# Designing a minibinder for a Corynebacterium protein tyrosine phosphatase

The target is a protein tyrosine phosphatase from Corynebacterium, or possibly one domain of it. The site spans helices and loops, with nonpolar side chains bordered by charged ones.

Target sequence: MTLKILTVCTGNICRSPYIEYRLAHAAAAAGLEVQVDSAGTQATNGTPYHPHTLSLLEKQGIDASQGSSRYLTAAIARDYDLIIAAAEDHIPAIARTAPAAWRSCITLRHLASLNPEEIRPGTPIMGQAETKRVAQNASAGSFSISDPIGQPLAAFETMAASVDAALPHALRVIEKLAAEE

Starting binder, 70 residues: DDDEEIEEALERFLRRVRRRRRRAGASVSADGLLTPEETRELILIMAEAARAGSAKLLEERLERFFERIQ

Backbone model:
Amino acid sequence: MTLKILTVCTGNICRSPYIEYRLAHAAAAAGLEVQVDSAGTQATNGTPYHPHTLSLLEKQGIDASQGSSRYLTAAIARDYDLIIAAAEDHIPAIARTAPAAWRSCITLRHLASLNPEEIRPGTPIMGQAETKRVAQNASAGSFSISDPIGQPLAAFETMAASVDAALPHALRVIEKLAAEE
Amino acid sequence: DDDEEIEEALERFLRRVRRRRRRAGASVSADGLLTPEETRELILIMAEAARAGSAKLLEERLERFFERIQ
Repeated sequence: MTLKILTVCTGNICRSPYIEYRLAHAAAAAGLEVQVDSAGTQATNGTPYHPHTLSLLEKQGIDASQGSSRYLTAAIARDYDLIIAAAEDHIPAIARTAPAAWRSCITLRHLASLNPEEIRPGTPIMGQAETKRVAQNASAGSFSISDPIGQPLAAFETMAASVDAALPHALRVIEKLAAEE
Repeated sequence: DDDEEIEEALERFLRRVRRRRRRAGASVSADGLLTPEETRELILIMAEAARAGSAKLLEERLERFFERIQ
């Protein structure tokens, strides 16, 4: 019934919190029953989200100020139906940390590139023919969102624009994944 | 079942890549094991294996891939 989504980046203070909150907000506006959380492959538990990330979310009317980072574990990953990574290099990191979750992983931009009419409900995203077809036809690196950590606000704005551009189509794909057969 | 075999094959492959990186003197982090091109190839292998449900196919493709990148 409710699709459980985990967003993942390295630190869980920049990219994955932005994806998490924007996706939850957009899904609620679309009337989709999803639960969205986040974690990081190298996160330190309890770190507040980056001030630039919080500021960009606030401009969208979203208050994430009470959120904090958490370290990705196999136990955490096991609770989710779909794992949306910020960059492709997170996928092997997730598979190493949580081997049982690898079928559920995809990057946001890869997900947003799929044709929703080719998506089968109830089938893990990695095993769908459309997932492979799209990746075969895309340039290496084209599905990754750059890490803005340590860079000026403009890098965070680029990260946010990439997420925001992907969200409408990613949501249409998520709707198909969540459909009951 | 095949799911456990596939998980074991991926874990073994990633462990071997990490050992290769350490022997070459590279700093090893979970997010930096592979180049963008190698990462895409791994994702394609994973997608093919997930579609096929075949631990044997996954193991064979990962072995050839590791030989190419070492």

The binder's first helix lies against target Pro92, Ala95, Pro99 and Trp102, while its second reaches from target Glu88 to Met126. All structures and binding effects here come from computation rather than measurement.

Each variant is compared with the baseline, the best design so far. Residues belong to the binder unless identified as the target's.

## Lysine in place of Leu10, tryptophan in place of Leu44

This variant is predicted to bind far less tightly than the baseline. Leu10 originally rests on target Trp102, and Leu44 on target Ala135 and Gln136. The variant cannot be placed reliably, so there are no new contacts to interpret.

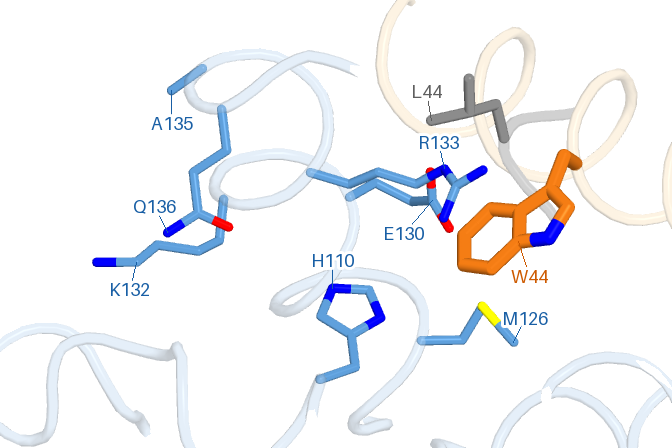
Tryptophan (orange) in place of Leu44 (gray), with target residues including Ala135 and Gln136 in blue. In every panel, a dashed line is a polar contact in that particular model; the text counts only contacts that most of the models share.

## Phenylalanine in place of Leu14, glutamine in place of Ala47

The predicted effect on binding is an improvement. Phe14 meets target Pro92, Ala95 and Arg96 as leucine does, but offers a broader face. Gln47 keeps the contact with target Met126 and reaches target Ala129, while Arg51 gains a hydrogen bond to target Thr131. Fuller packing at either position may help. Both mutations enter the baseline.

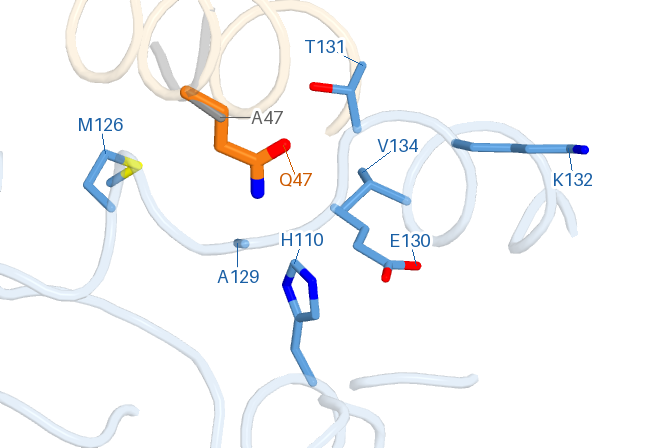
Glutamine in place of Ala47, with target Met126, Ala129 and Thr131.

## Glutamine in place of Glu7, isoleucine in place of Phe14, lysine in place of Leu44

The modelled interface is likely worse than the baseline's. Gln7 preserves its contacts, but the smaller Ile14 no longer reaches target Ala95. Lys44 leaves target Thr131, the leucine's partner in the current baseline. Thinner packing is a plausible cause.

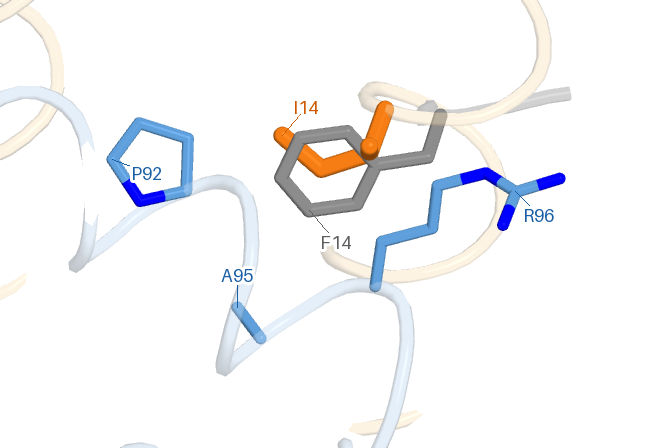
Isoleucine in place of Phe14, with target Pro92, Ala95 and Arg96.

## Glutamate in place of Leu42, phenylalanine in place of Met46

The model suggests that this pair leaves affinity far lower. Glu42 adds a salt bridge to target Arg96 and Phe46 adds contact with target Ala95, but Phe14 and Leu34 lose target Pro92. A charge amid nonpolar packing, or a rigid ring replacing flexible methionine, may cost more than the new contacts repay.

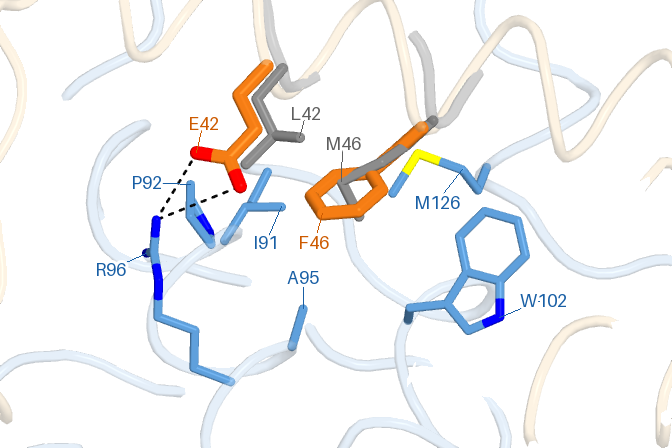
Glutamate in place of Leu42 and phenylalanine in place of Met46, with target Pro92, Arg96 and Trp102.

## Glutamine in place of Ser29, valine in place of Ala30, glycine in place of Leu44

With these mutations introduced, predicted affinity falls. Val30 sits more firmly than alanine against target Ala93 and Arg96, while Gln29 finds no lasting partner. Glycine removes the side chain touching target Thr131, and Arg51 loses its hydrogen bond there, which may outweigh the gain.

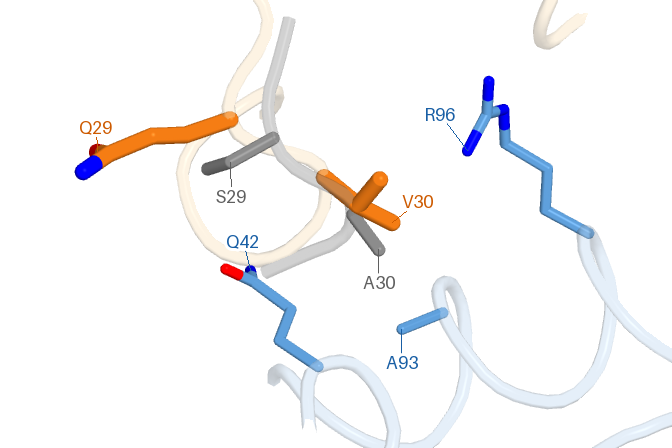
Glutamine in place of Ser29 and valine in place of Ala30, with target Gln42, Ala93 and Arg96.

## Glutamate in place of both Arg18 and Ala30

This variant is expected to bind about as tightly as the baseline. Glu18 turns a like-charge encounter with target Arg96 into a salt bridge. However, Glu30 gives up alanine's faint contacts and Asp31 loses its hydrogen bond to target Thr41, perhaps cancelling the benefit. The baseline stands.

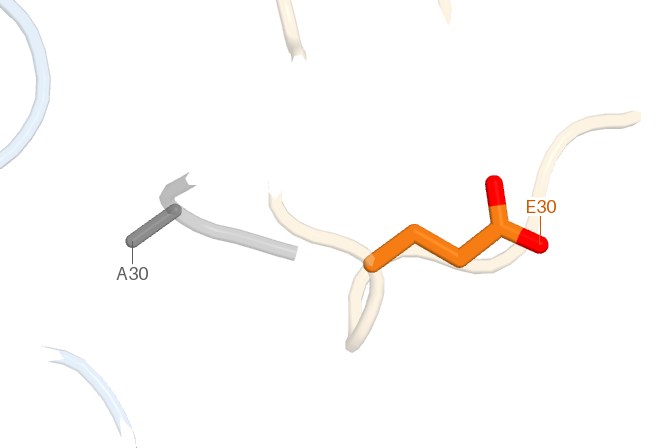
Glutamate in place of Ala30, with the old binder overlaid on the new pose and no target residue near enough to draw.

## Arginine in place of Glu11, proline in place of Ala30, phenylalanine in place of Leu42

The computed effect on binding is an improvement. Arg11, like the glutamate, only grazes target Pro99. Pro30 settles against target Gln42 and may stiffen the binder's loop. Phe42 keeps target Pro92 and adds target Ala95, nonpolar partners that suit a ring. No single mutation can be credited, and all three are carried forward.

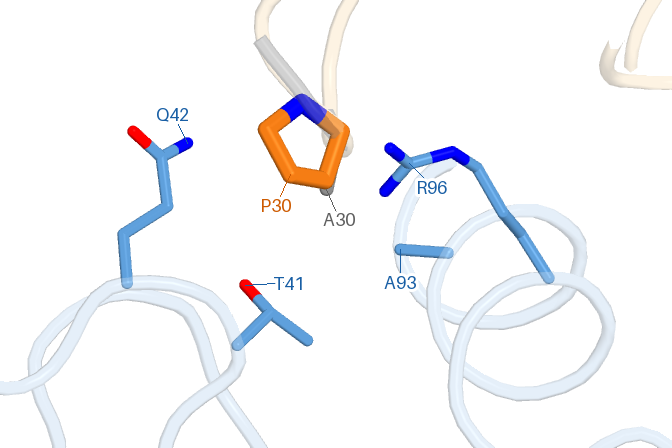
Proline in place of Ala30, with target Gln42, Ala93 and Arg96.

## Leucine in place of both Met46 and Ala50

The predicted interface is likely poorer than the baseline's. Leu46 keeps target Trp102 but loses target Met126. Leu50 extends to target Arg103, Pro124 and Gly127, yet Ile43 and Gln47 each lose a packing partner. Bulk at position 50 may push the helix out of place.

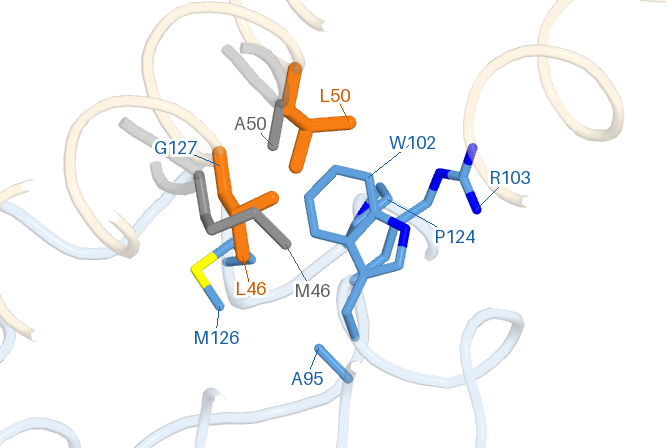
Leucine in place of Met46 and Ala50, with target Trp102, Arg103 and Met126.

## Isoleucine in place of Glu7, glutamate in place of Pro30, arginine in place of Asp31

The model leaves affinity about where it was. Ile7 retains target Pro99 and Ala100. Arg31 forfeits aspartate's hydrogen bonds to target Thr10, Thr41 and Gln42, possibly offset by a salt bridge from Glu30 to target Arg96. None is kept.

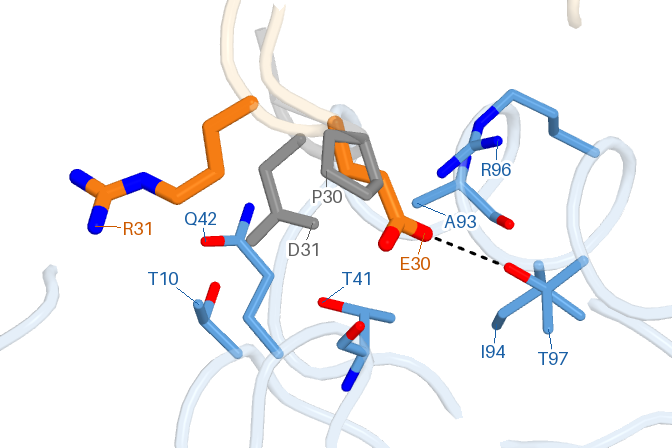
Glutamate in place of Pro30 and arginine in place of Asp31, with target Thr10, Gln42 and Arg96.

## Glutamate in place of Ile6, proline in place of Ala50, lysine in place of Arg51

With these changes, computed affinity drops. Glu6 trades packing against target Trp102 for a salt bridge to target Arg103. Pro50 loses target Trp102 and Met126, and Lys51 lacks the hydrogen bond to target Thr131. Proline, having no backbone amide hydrogen, may also distort the helix.

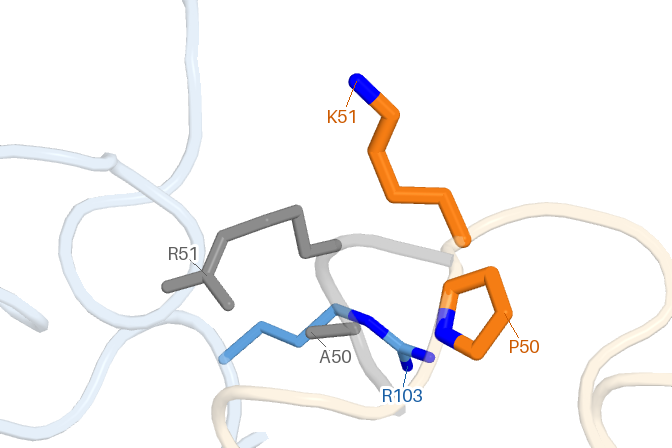
Proline in place of Ala50 and lysine in place of Arg51, with target Arg103 and the old binder overlaid on the new pose.

## Glutamine in place of Ile6, asparagine in place of Asp31, isoleucine in place of Met46

This variant is predicted to bind roughly as well as the baseline. Gln6 stays against target Trp102 and hydrogen-bonds to target Arg103. Neutral Asn31 swaps its hydrogen bond to target Gln42 for one to target Asp89, previously a like-charge neighbour. Ile46 preserves methionine's partners. The changes appear tolerated but are not adopted.

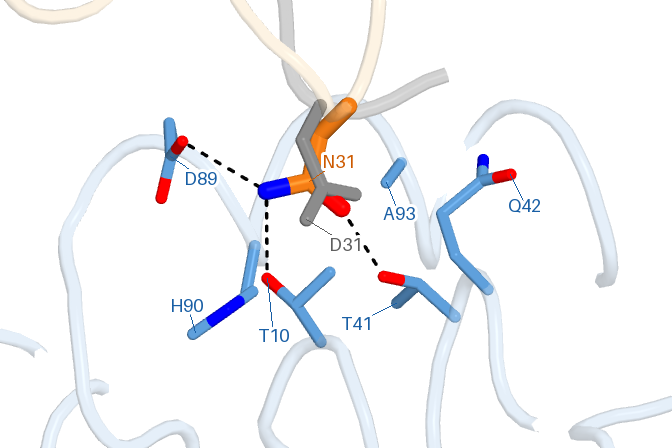
Asparagine in place of Asp31, with target Thr10, Thr41 and Asp89.

## Asparagine in place of Glu7, methionine in place of Gln47, histidine in place of Ala50

The computed interface is likely weaker than the baseline's. Asn7 loses target Ala100, Met47 shifts from target Ala129 to target Thr131 and Lys132, and His50 hydrogen-bonds to target Arg103. Meanwhile Ile6 and Leu10 both leave target Trp102, suggesting that histidine's bulk disturbs packing around that ring.

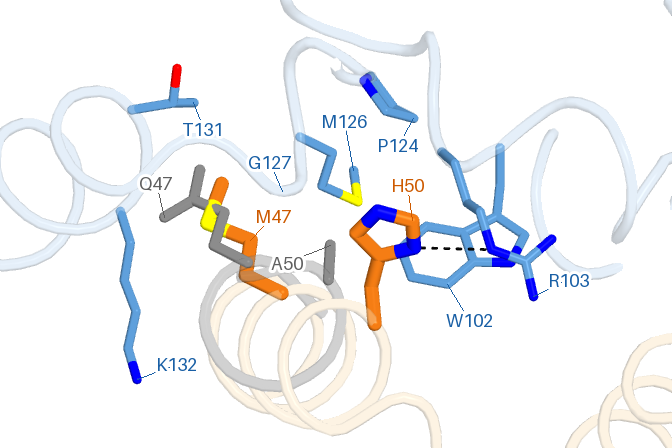
Methionine in place of Gln47 and histidine in place of Ala50, with target Trp102, Arg103 and Met126.

## Aspartate in place of Arg18, leucine in place of Pro36, valine in place of Ile43

The predicted effect is neutral, and the baseline stays. The shorter Val43 loses target Glu88, which Leu36 picks up. Asp18 forms a salt bridge to target Arg96, so reversing this charge again brings no evident net benefit.

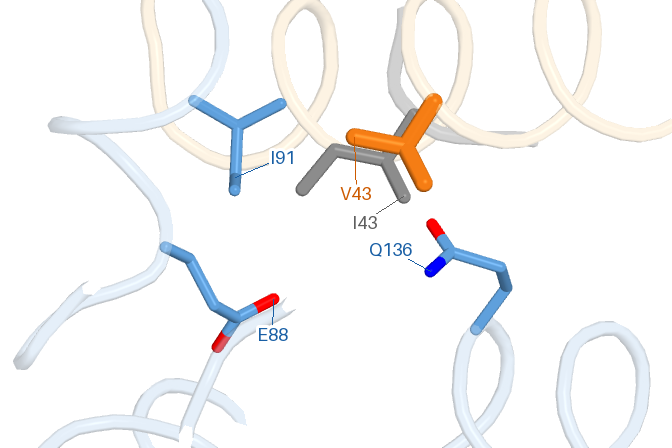
Valine in place of Ile43, with target Glu88, Ile91 and Gln136.

## Lysine in place of Leu10, serine in place of Pro36

The modelled interface is likely far worse than the baseline's. Ser36 gives up only a glancing contact with target Ala140. Lys10 replaces packing against target Pro99 and Trp102 with hydrogen bonds to the target backbone. Both variants containing Lys10 fare very poorly, suggesting that this nonpolar patch cannot compensate for stripping water from a charge.

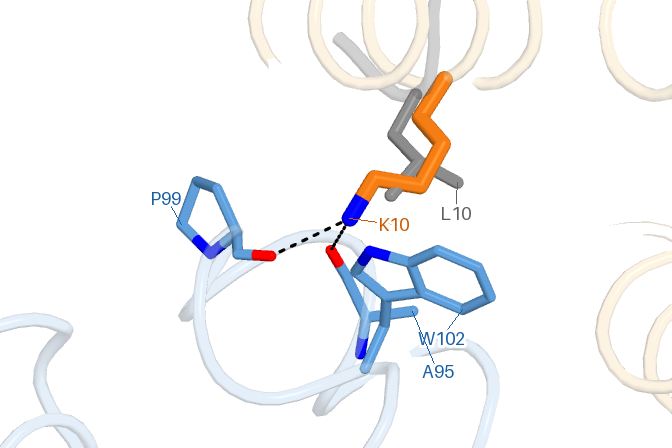
Lysine in place of Leu10, with target Ala95, Pro99 and Trp102.

## Threonine in place of Leu44, tryptophan in place of Met46, leucine in place of Arg51

The model puts affinity far lower than before. Positions 44 and 51 both lose target Thr131. Trp46 gains target Ile91, Ala95 and Cys105 but abandons target Met126. As with phenylalanine, a ring here may be the wrong shape.

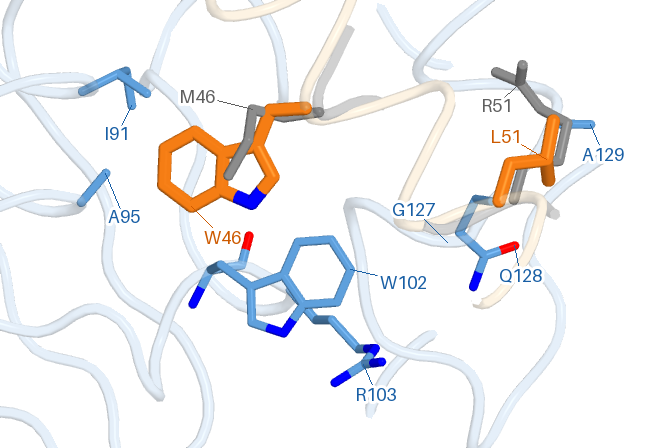
Tryptophan in place of Met46 and leucine in place of Arg51, with target Ile91, Trp102 and Ala129.

## Glycine in place of Arg18, asparagine in place of Arg40, valine in place of Ala49

With these mutations introduced, predicted affinity holds steady. Gly18 drops the contact with target Arg96, and Val49 leans more firmly on target Trp102. Arg40 only brushes the target in this baseline, so shortening it probably costs little. None is carried forward.

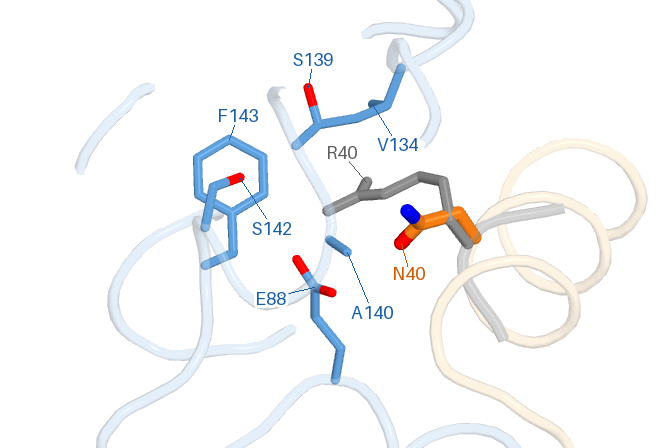
Asparagine in place of Arg40, with target Glu88, Val134 and Ala140.

## Glutamate in place of Asp2, serine in place of Ile6, threonine in place of Ser29

This variant is predicted to bind more tightly than the baseline. Ser6 keeps the packing against target Trp102 and adds a hydrogen bond to it, and Leu58 now reaches the same ring. Glu2 and Thr29 make only fleeting contacts. Serine is therefore the likeliest contributor, though it is never tested alone. All three are kept.

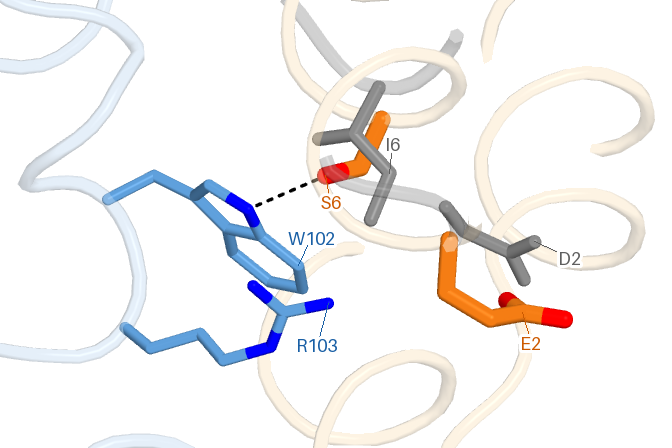
Glutamate in place of Asp2 and serine in place of Ile6, with target Trp102 and Arg103.

## What this target wants from a binder

The last variant is the best overall, with a confidently modelled interface and far better predicted binding than the start. It carries Glu2, Ser6, Arg11, Phe14, Thr29, Pro30, Phe42 and Gln47.

Final sequence: DEDEESEEALRRFFRRVRRRRRRAGASVTPDGLLTPEETREFILIMQEAARAGSAKLLEERLERFFERIQ

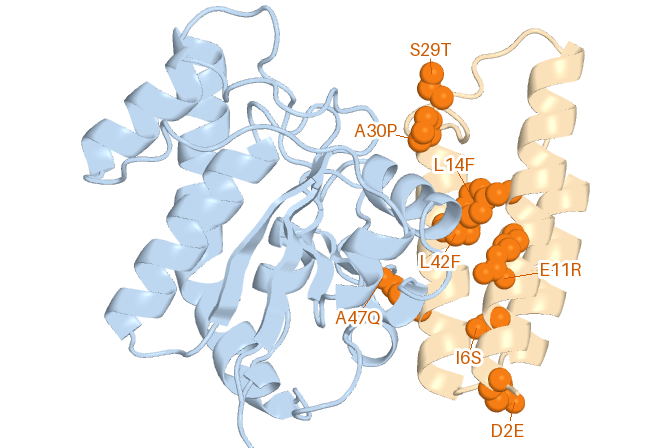
The final complex, with the target pale blue, the binder pale orange and the changed side chains as orange spheres.

Because the mutations come in groups, preferences at single positions are inferences. The predictions favor a nonpolar centre, with phenylalanines at 14 and 42 over target Pro92 and Ala95, and leucine at 10 against target Pro99 and Trp102. Beside target Trp102 and Met126, they favor methionine or isoleucine at 46 and a small alanine at 50.

Around this centre, they favor serine at 6, proline at 30, glutamine at 47 and arginine at 51, which ends in a salt bridge with target Glu130. Leu44 is worth retaining: although it has no steady contact in the final model, every variant replacing it fares worse. Positions 18, 31 and 40 appear more tolerant.

The predictions disfavor lysine at 10, glutamate at 42, aromatic rings at 46, and bulk or proline at 50. A new salt bridge or hydrogen bond is not expected to make up for disturbed packing around target Pro92 and Trp102.